# A helical minibinder against a cyanobacterial putative endonuclease

This site asks a binder to cover leucine, valine, isoleucine and methionine side chains while accommodating the amides, acidic groups and exposed loop backbone among them. Burying nonpolar surface is generally favorable, but polar groups stripped of water need new partners. The target is a putative restriction endonuclease domain-containing protein from Cyanobacteriota, and the 66-residue binder meets it with two helices.

Target sequence: MTAITLNLHSVVDLTDEQFYQLCQTNPDLKLERTATGEIVMTPPTGWGTGKKNTQLTKQLAIWADRNQTGVAFDASTGFKLPNGANRSPDAAWVKQERIDTLNADPDTFLPLAPDFVVELMSASDNIETTQAKMQEYCDNGVRLGWLIDSKNQRVEIYRQGQPVEILNSPVSLSGEDVLPGFVLDLQNIL

Starting binder: PLSPRELNDAAFAVLQRLVRLIRERWRARRRNGGGPESEEERRLDDEIEAAFREYEALREYRRRNQ

Structure prediction before any mutation:
Amino acid sequence: MTAITLNLHSVVDLTDEQFYQLCQTNPDLKLERTATGEIVMTPPTGWGTGKKNTQLTKQLAIWADRNQTGVAFDASTGFKLPNGANRSPDAAWVKQERIDTLNADPDTFLPLAPDFVVELMSASDNIETTQAKMQEYCDNGVRLGWLIDSKNQRVEIYRQGQPVEILNSPVSLSGEDVLPGFVLDLQNIL
Amino acid sequence: PLSPRELNDAAFAVLQRLVRLIRERWRARRRNGGGPESEEERRLDDEIEAAFREYEALREYRRRNQ
Repeated sequence: MTAITLNLHSVVDLTDEQFYQLCQTNPDLKLERTATGEIVMTPPTGWGTGKKNTQLTKQLAIWADRNQTGVAFDASTGFKLPNGANRSPDAAWVKQERIDTLNADPDTFLPLAPDFVVELMSASDNIETTQAKMQEYCDNGVRLGWLIDSKNQRVEIYRQGQPVEILNSPVSLSGEDVLPGFVLDLQNIL
Repeated sequence: PLSPRELNDAAFAVLQRLVRLIRERWRARRRNGGGPESEEERRLDDEIEAAFREYEALREYRRRNQ
């Protein structure tokens, strides 16, 4: 099953509170909102993708704990992008000082674009839609993004202001200057 | 006649119902294991279509009554 887009924008503009309430009453669904107000519903992932998400989140969290310069987030975390979209990437990292500066309520969405995001494609995902979402992240301030396409054994690396880099069957990914010393082992992910 | 707030509340209620029905439709599909569409799946599709029609009625109401 593929993601479903609901467009109620022409009748009502959902408030951030209404969108948050919708997410709270549906905690088992991934709900996102586009910059134009469309609601995107993504079905629960299969166990194969869930296992890969766990490996991704584990490795990022271990690095973040050692590095102590920011916070890692899993797929359950919502971000309010500068363009007005609400997105929940499969993994994200935000520099600590940006979180501290916001004084954000931890029980709400983070009103910023992360420094780093990962989208791990599942069977329900469309490549063109995911590529557009990665570009949106970069246009809104994300510095480094990974699109991981295990079905096609391929990774796309998005860097703000640079052409997309495509890797075929890579064994690892470097966090570069954004996540210094982070190396994601793709053995159980790709 | 609906006020702007009442129209917004009605549209949000339709959205909440659509999300619930689509979730149940996905659950029913998983229970079916990929076979031909079941009676439950067809019933949920009818309910989803009815909810979309309610949304369209709200759109038309807003257009006529702005």

All structures here are computed, and each effect comes from comparing predicted interfaces, not from measurement. Mutations are always in the binder, and each variant is compared with the parent sequence, the best design so far.

## 1. N8Q/F12L

Swapping in N8Q/F12L is predicted to leave a far weaker binder. In the parent's first helix, N8 rests against target V12, and F12 against target L14, Q18 and Q21. The variant cannot be placed reliably on the target, so its contacts are unknown, and neither mutation can be blamed alone.

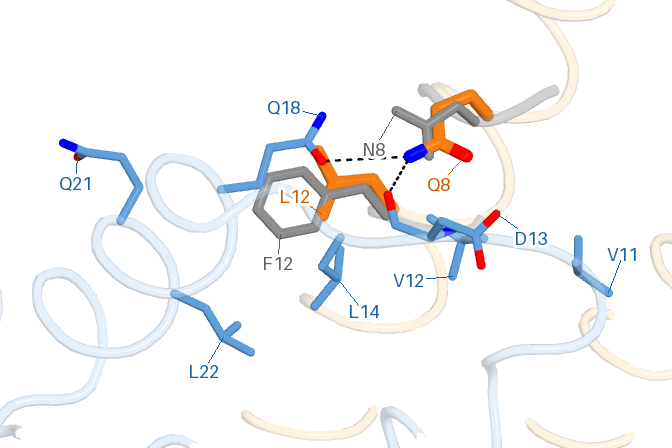
N8Q/F12L near target V12, L14, Q18 and Q21, with old side chains gray, new ones orange and target residues blue. In every panel, a dashed line is a polar contact in that particular model; some don't hold up in repeat predictions, and the text doesn't count them.

## 2. W26I

W26I is computed to be strongly unfavorable for binding. This first-helix tryptophan spans target M1, I4, L29, M41, T42 and P43. With isoleucine, no dependable binding arrangement emerges, probably because a short, branched side chain cannot cover so broad a patch.

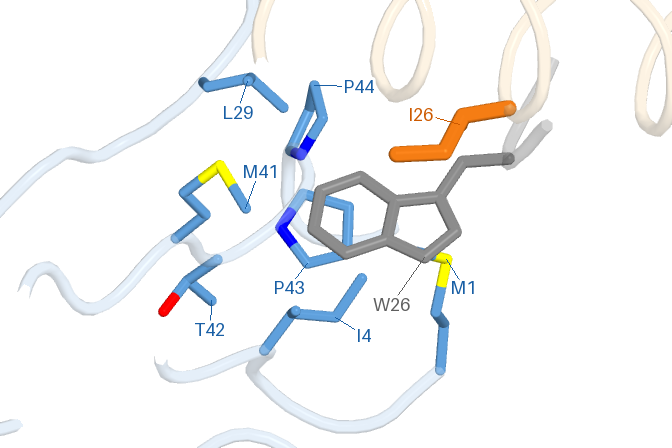
W26I among target M1, I4, L29, M41 and P43.

## 3. F12Y/Y55N

F12Y/Y55N on the target: probable impairment, as modelled. Binder Y12 keeps target L14 and Q18 and hydrogen-bonds to the Q18 backbone, but loses Q21. On the second helix, Y55 touches target L8 and V11 and hydrogen-bonds to S10 and the N7 backbone, whereas N55 retains only L8. Either change could be costly, and the starting design remains the parent.

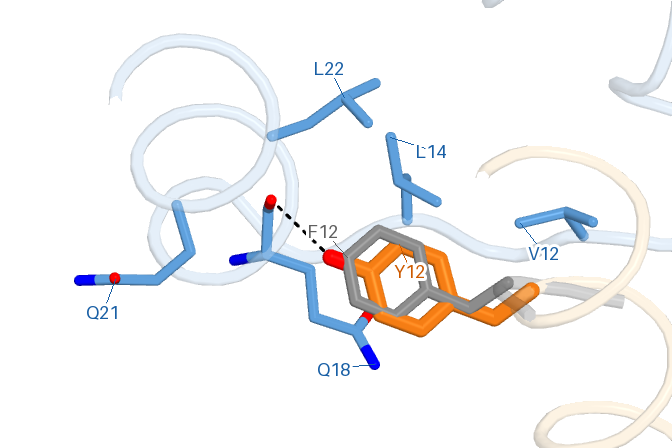
F12Y beside target L14, Q18 and Q21.

## 4. R29E/Y55L

Introducing R29E/Y55L is expected to give a stronger binder. Position 29 reverses charge but still touches target M1. L55 gives up the tyrosine's hydrogen bonds and its contact with target L8, keeping V11, a natural partner for leucine. Elsewhere, binder L18 gains packing against target L6 and binder R59 against target S10, while binder L7, N8 and L15 lose some.

These shifts do not reveal which mutation helps, but the tyrosine's hydrogen bonds appear dispensable. Both mutations enter the parent sequence.

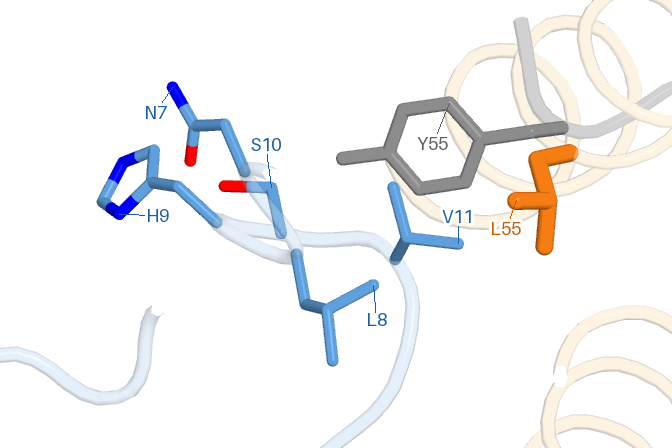
Y55L alongside target N7, L8, S10 and V11.

## 5. L55I

L55I is predicted to be neutral for binding. The side chain trades target V11 for L8, and binder R59 now hydrogen-bonds to target S10 instead of resting against it. One nonpolar contact seems as useful as the other. The parent keeps leucine.

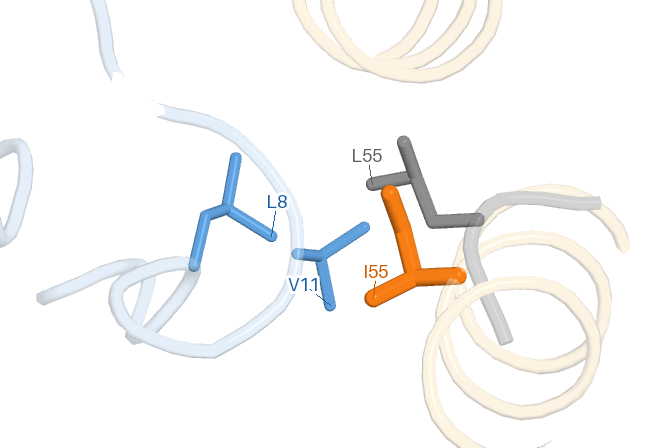
L55I with target L8 and V11.

## 6. Q16K

Q16K on the target: a probable wash in the prediction. Glutamine and lysine both merely graze target Q21 and L22, so the added charge on the first helix presumably has little to act on. Q16 stays.

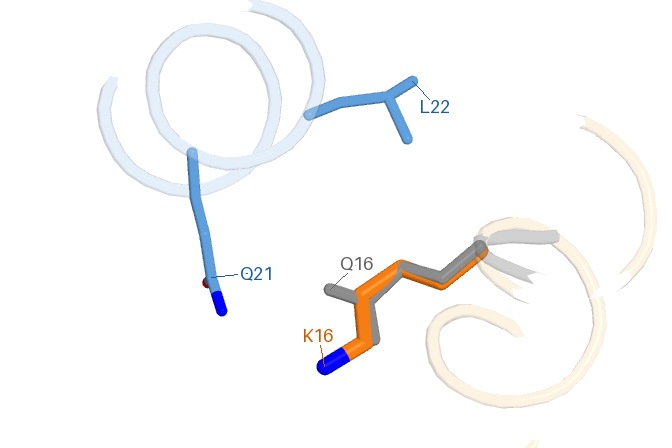
Q16K near target Q21 and L22.

## 7. F52Q

Swapping in F52Q is expected to leave an about equally good binder. F52, on the second helix, leans on target L6, while glutamine finds no lasting partner. That contact appears to contribute little, perhaps because binder L18 also covers L6. The parent is unchanged.

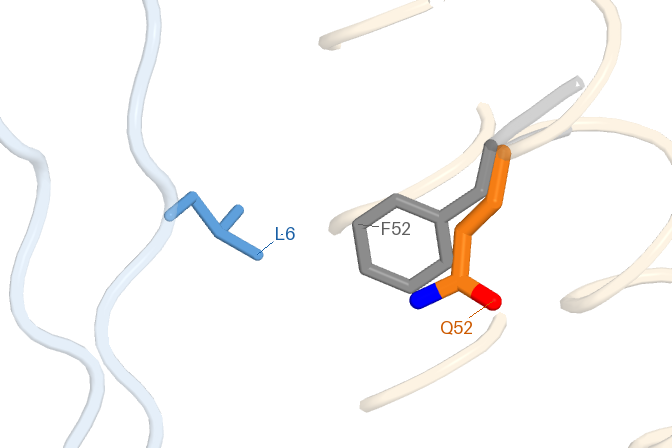
F52Q near target L6.

## 8. N8K/F12S

N8K/F12S is modelled as strongly unfavorable for binding. In the current parent, N8 hydrogen-bonds to the backbone of target D13, whereas K8 only brushes target D13 and Q18. S12 abandons target L14, Q18 and Q21 and scarcely reaches V12. Losing the ring's coverage is a plausible cause, though the lysine may contribute. Neither mutation is kept.

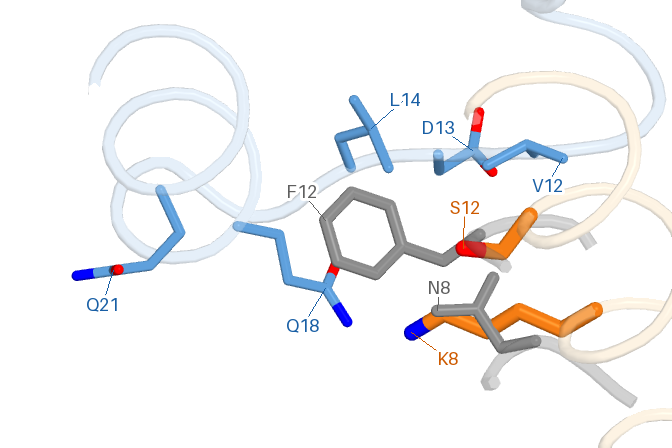
N8K/F12S with target V12, D13, L14, Q18 and Q21.

## 9. F12L/R59K

For F12L/R59K, the prediction is a probable impairment. L12 only skims target L14 and Q18, so a nonpolar side chain does not automatically reproduce the ring's contacts. On the second helix, R59 hydrogen-bonds to the backbone of target N7 and H9 and lies against S10 and V11. Lysine, lacking arginine's forked array of donors, keeps just N7 and V11. Either loss may matter, and the parent stands.

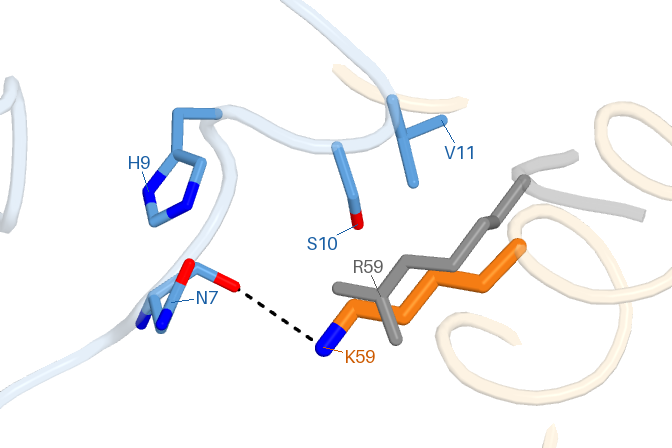
R59K beside target N7, H9, S10 and V11.

## 10. R62H

With R62H, the binder is predicted to hold the target about equally well. The second-helix arginine hydrogen-bonds to the backbone of target V11, while histidine hardly reaches that loop. New contacts from binder N8 to target V12 and Q18, and from binder L55 to target L8, may compensate. R62 is retained.

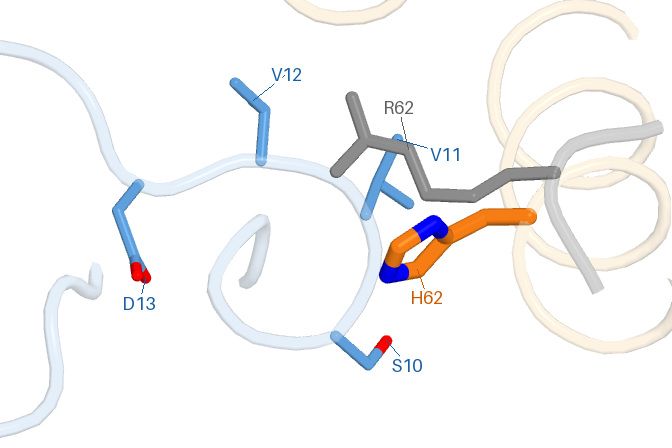
R62H near target S10 and V11.

## 11. F12Y/E37P

F12Y/E37P is computed to be neutral for binding. Y12 again holds target L14 and Q18, exchanging Q21 for a hydrogen bond to the Q18 backbone. Position 37, in a binder loop, has no persistent target contact with either residue. Tyrosine thus seems tolerated, which points toward Y55N as the trouble in variant 3, although the backgrounds differ. The pair is not carried forward.

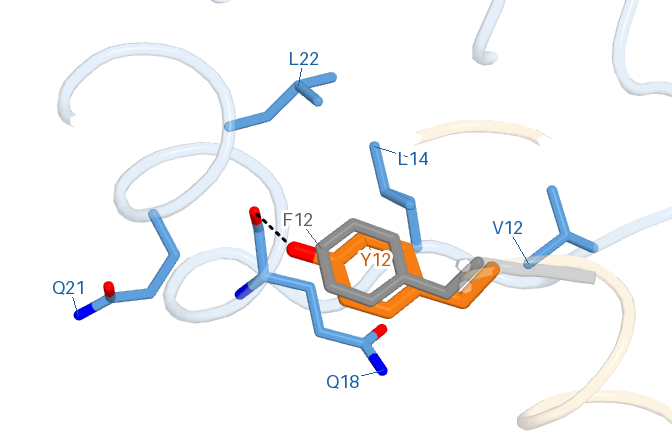
F12Y with target L14, Q18 and Q21.

## 12. A11V/E29Q

A11V/E29Q on the target: probable impairment, as computed. A11, on the first helix, nestles against target V11 and V12, but the bulkier valine touches only V12. Position 29 loses its charge and still meets target M1. Crowding at position 11 is possible, but this pair cannot separate it from the charge change. Both mutations are dropped.

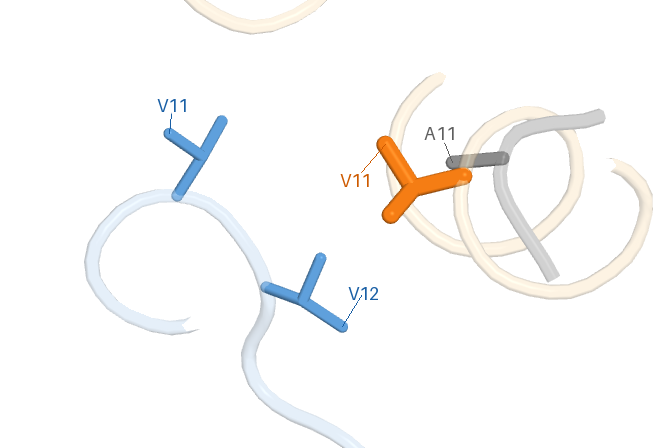
Binder A11V beside target V11 and V12.

## 13. R23Y

Swapping in R23Y is predicted to leave binding about as strong. On the first helix, R23 lies against target D28 and L29 and forms a salt bridge with D28. Tyrosine keeps both neighbors, substitutes a hydrogen bond and reaches target P44, while binder R27 also loses its bridge to D28. The new contacts may offset the lost charge pairing. The parent keeps arginine.

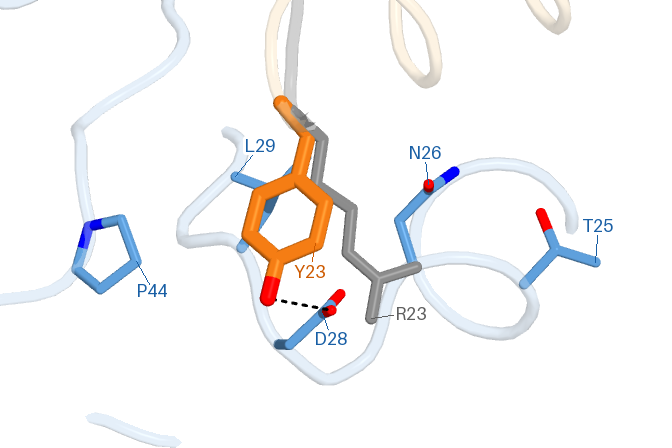
R23Y among target D28, L29 and P44.

## 14. F12W

F12W is predicted to be favorable for binding. Tryptophan preserves the contacts with target L14 and Q18 and meets L22 in place of Q21. Elsewhere, binder R23 gains packing against target N26, and binder N8 loses its hydrogen bond to target D13. The larger ring plausibly buries more nonpolar surface across the two leucines. As the only mutation, F12W earns the credit and joins the parent sequence.

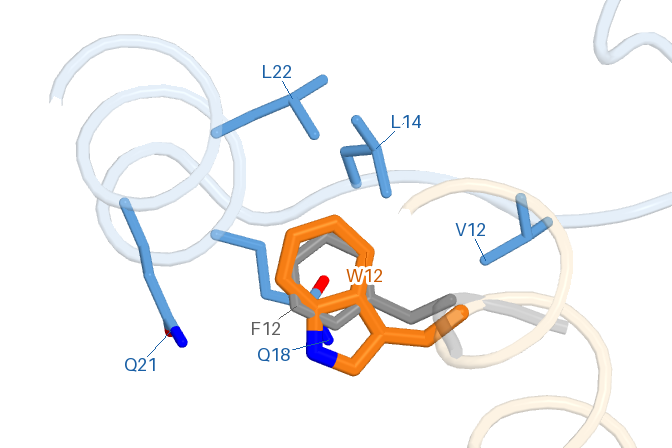
F12W with target L14, Q18, Q21 and L22.

## 15. W12E/R62P

W12E/R62P on the target: probable severe impairment, as modelled. E12 still touches target L14 and Q18, and hydrogen-bonds to Q18, but loses L22 and sets a charge beside nonpolar surface. P62 lets go of target S10 and V11, and binder R59 loses its bonds to the backbone of target N7 and H9. Proline lacks a backbone NH and may distort the second helix. Either mutation could dominate, and neither is kept.

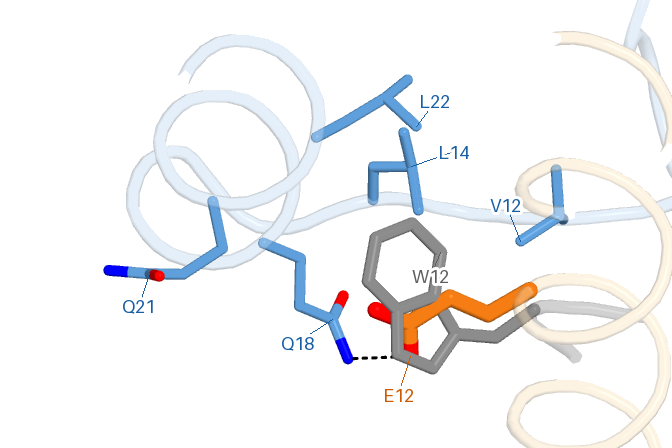
W12E near target L14, Q18 and L22.

## 16. A11V

Introducing A11V alone is expected to leave a far weaker binder. Valine touches target V11 and V12 just as alanine does, so those contacts do not explain the drop. Some packing appears elsewhere, but binder R59 loses target H9 and S10, and binder R23 loses target N26. Extra bulk may shift how the helices sit, which would also fit variant 12. Alanine stays.

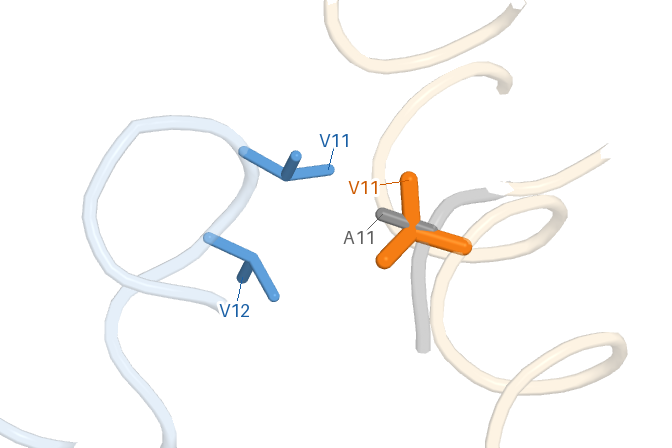
Binder A11V against target V11 and V12.

## The resulting design and what the target favors

The best design is variant 14, which carries F12W/R29E/Y55L. It is predicted to bind far better than the start, and its interface is modelled with confidence.

Final binder: PLSPRELNDAAWAVLQRLVRLIRERWRAERRNGGGPESEEERRLDDEIEAAFRELEALREYRRRNQ

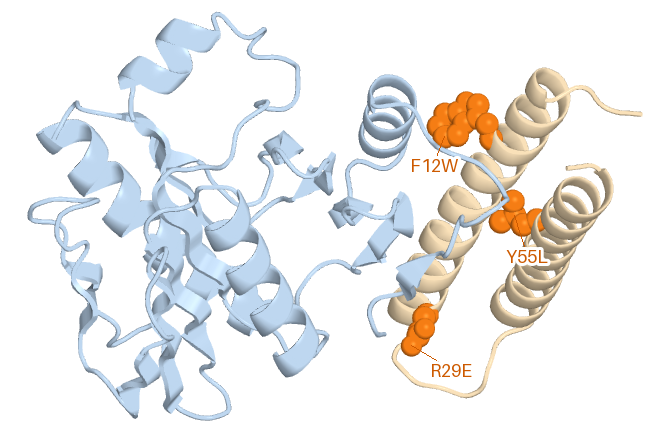
The final complex, with the target pale blue, the binder pale orange and the F12W/R29E/Y55L side chains as orange spheres.

The predictions favor two large aromatic anchors on the binder's first helix. W26 covers the patch around target I4, L29 and M41, and W12 covers target L14, Q18 and L22, where tryptophan outperforms phenylalanine. Between them, binder L15, L18, V19 and I22 form a nonpolar face that no variant tests. Position 11 favors alanine over the bulkier valine.

On the second helix, leucine and isoleucine serve about equally at position 55. R59 supplies hydrogen bonds to the target's loop backbone, though its contribution is never isolated. Binder positions 16, 23, 52 and 62 each tolerate a substitution, and even the salt bridges to target D28 appear replaceable.

The predictions argue against shrinking W26 or enlarging A11. Less directly, because the evidence comes from paired mutations, they also disfavor nonaromatic residues at binder position 12, asparagine at 55 and proline at 62.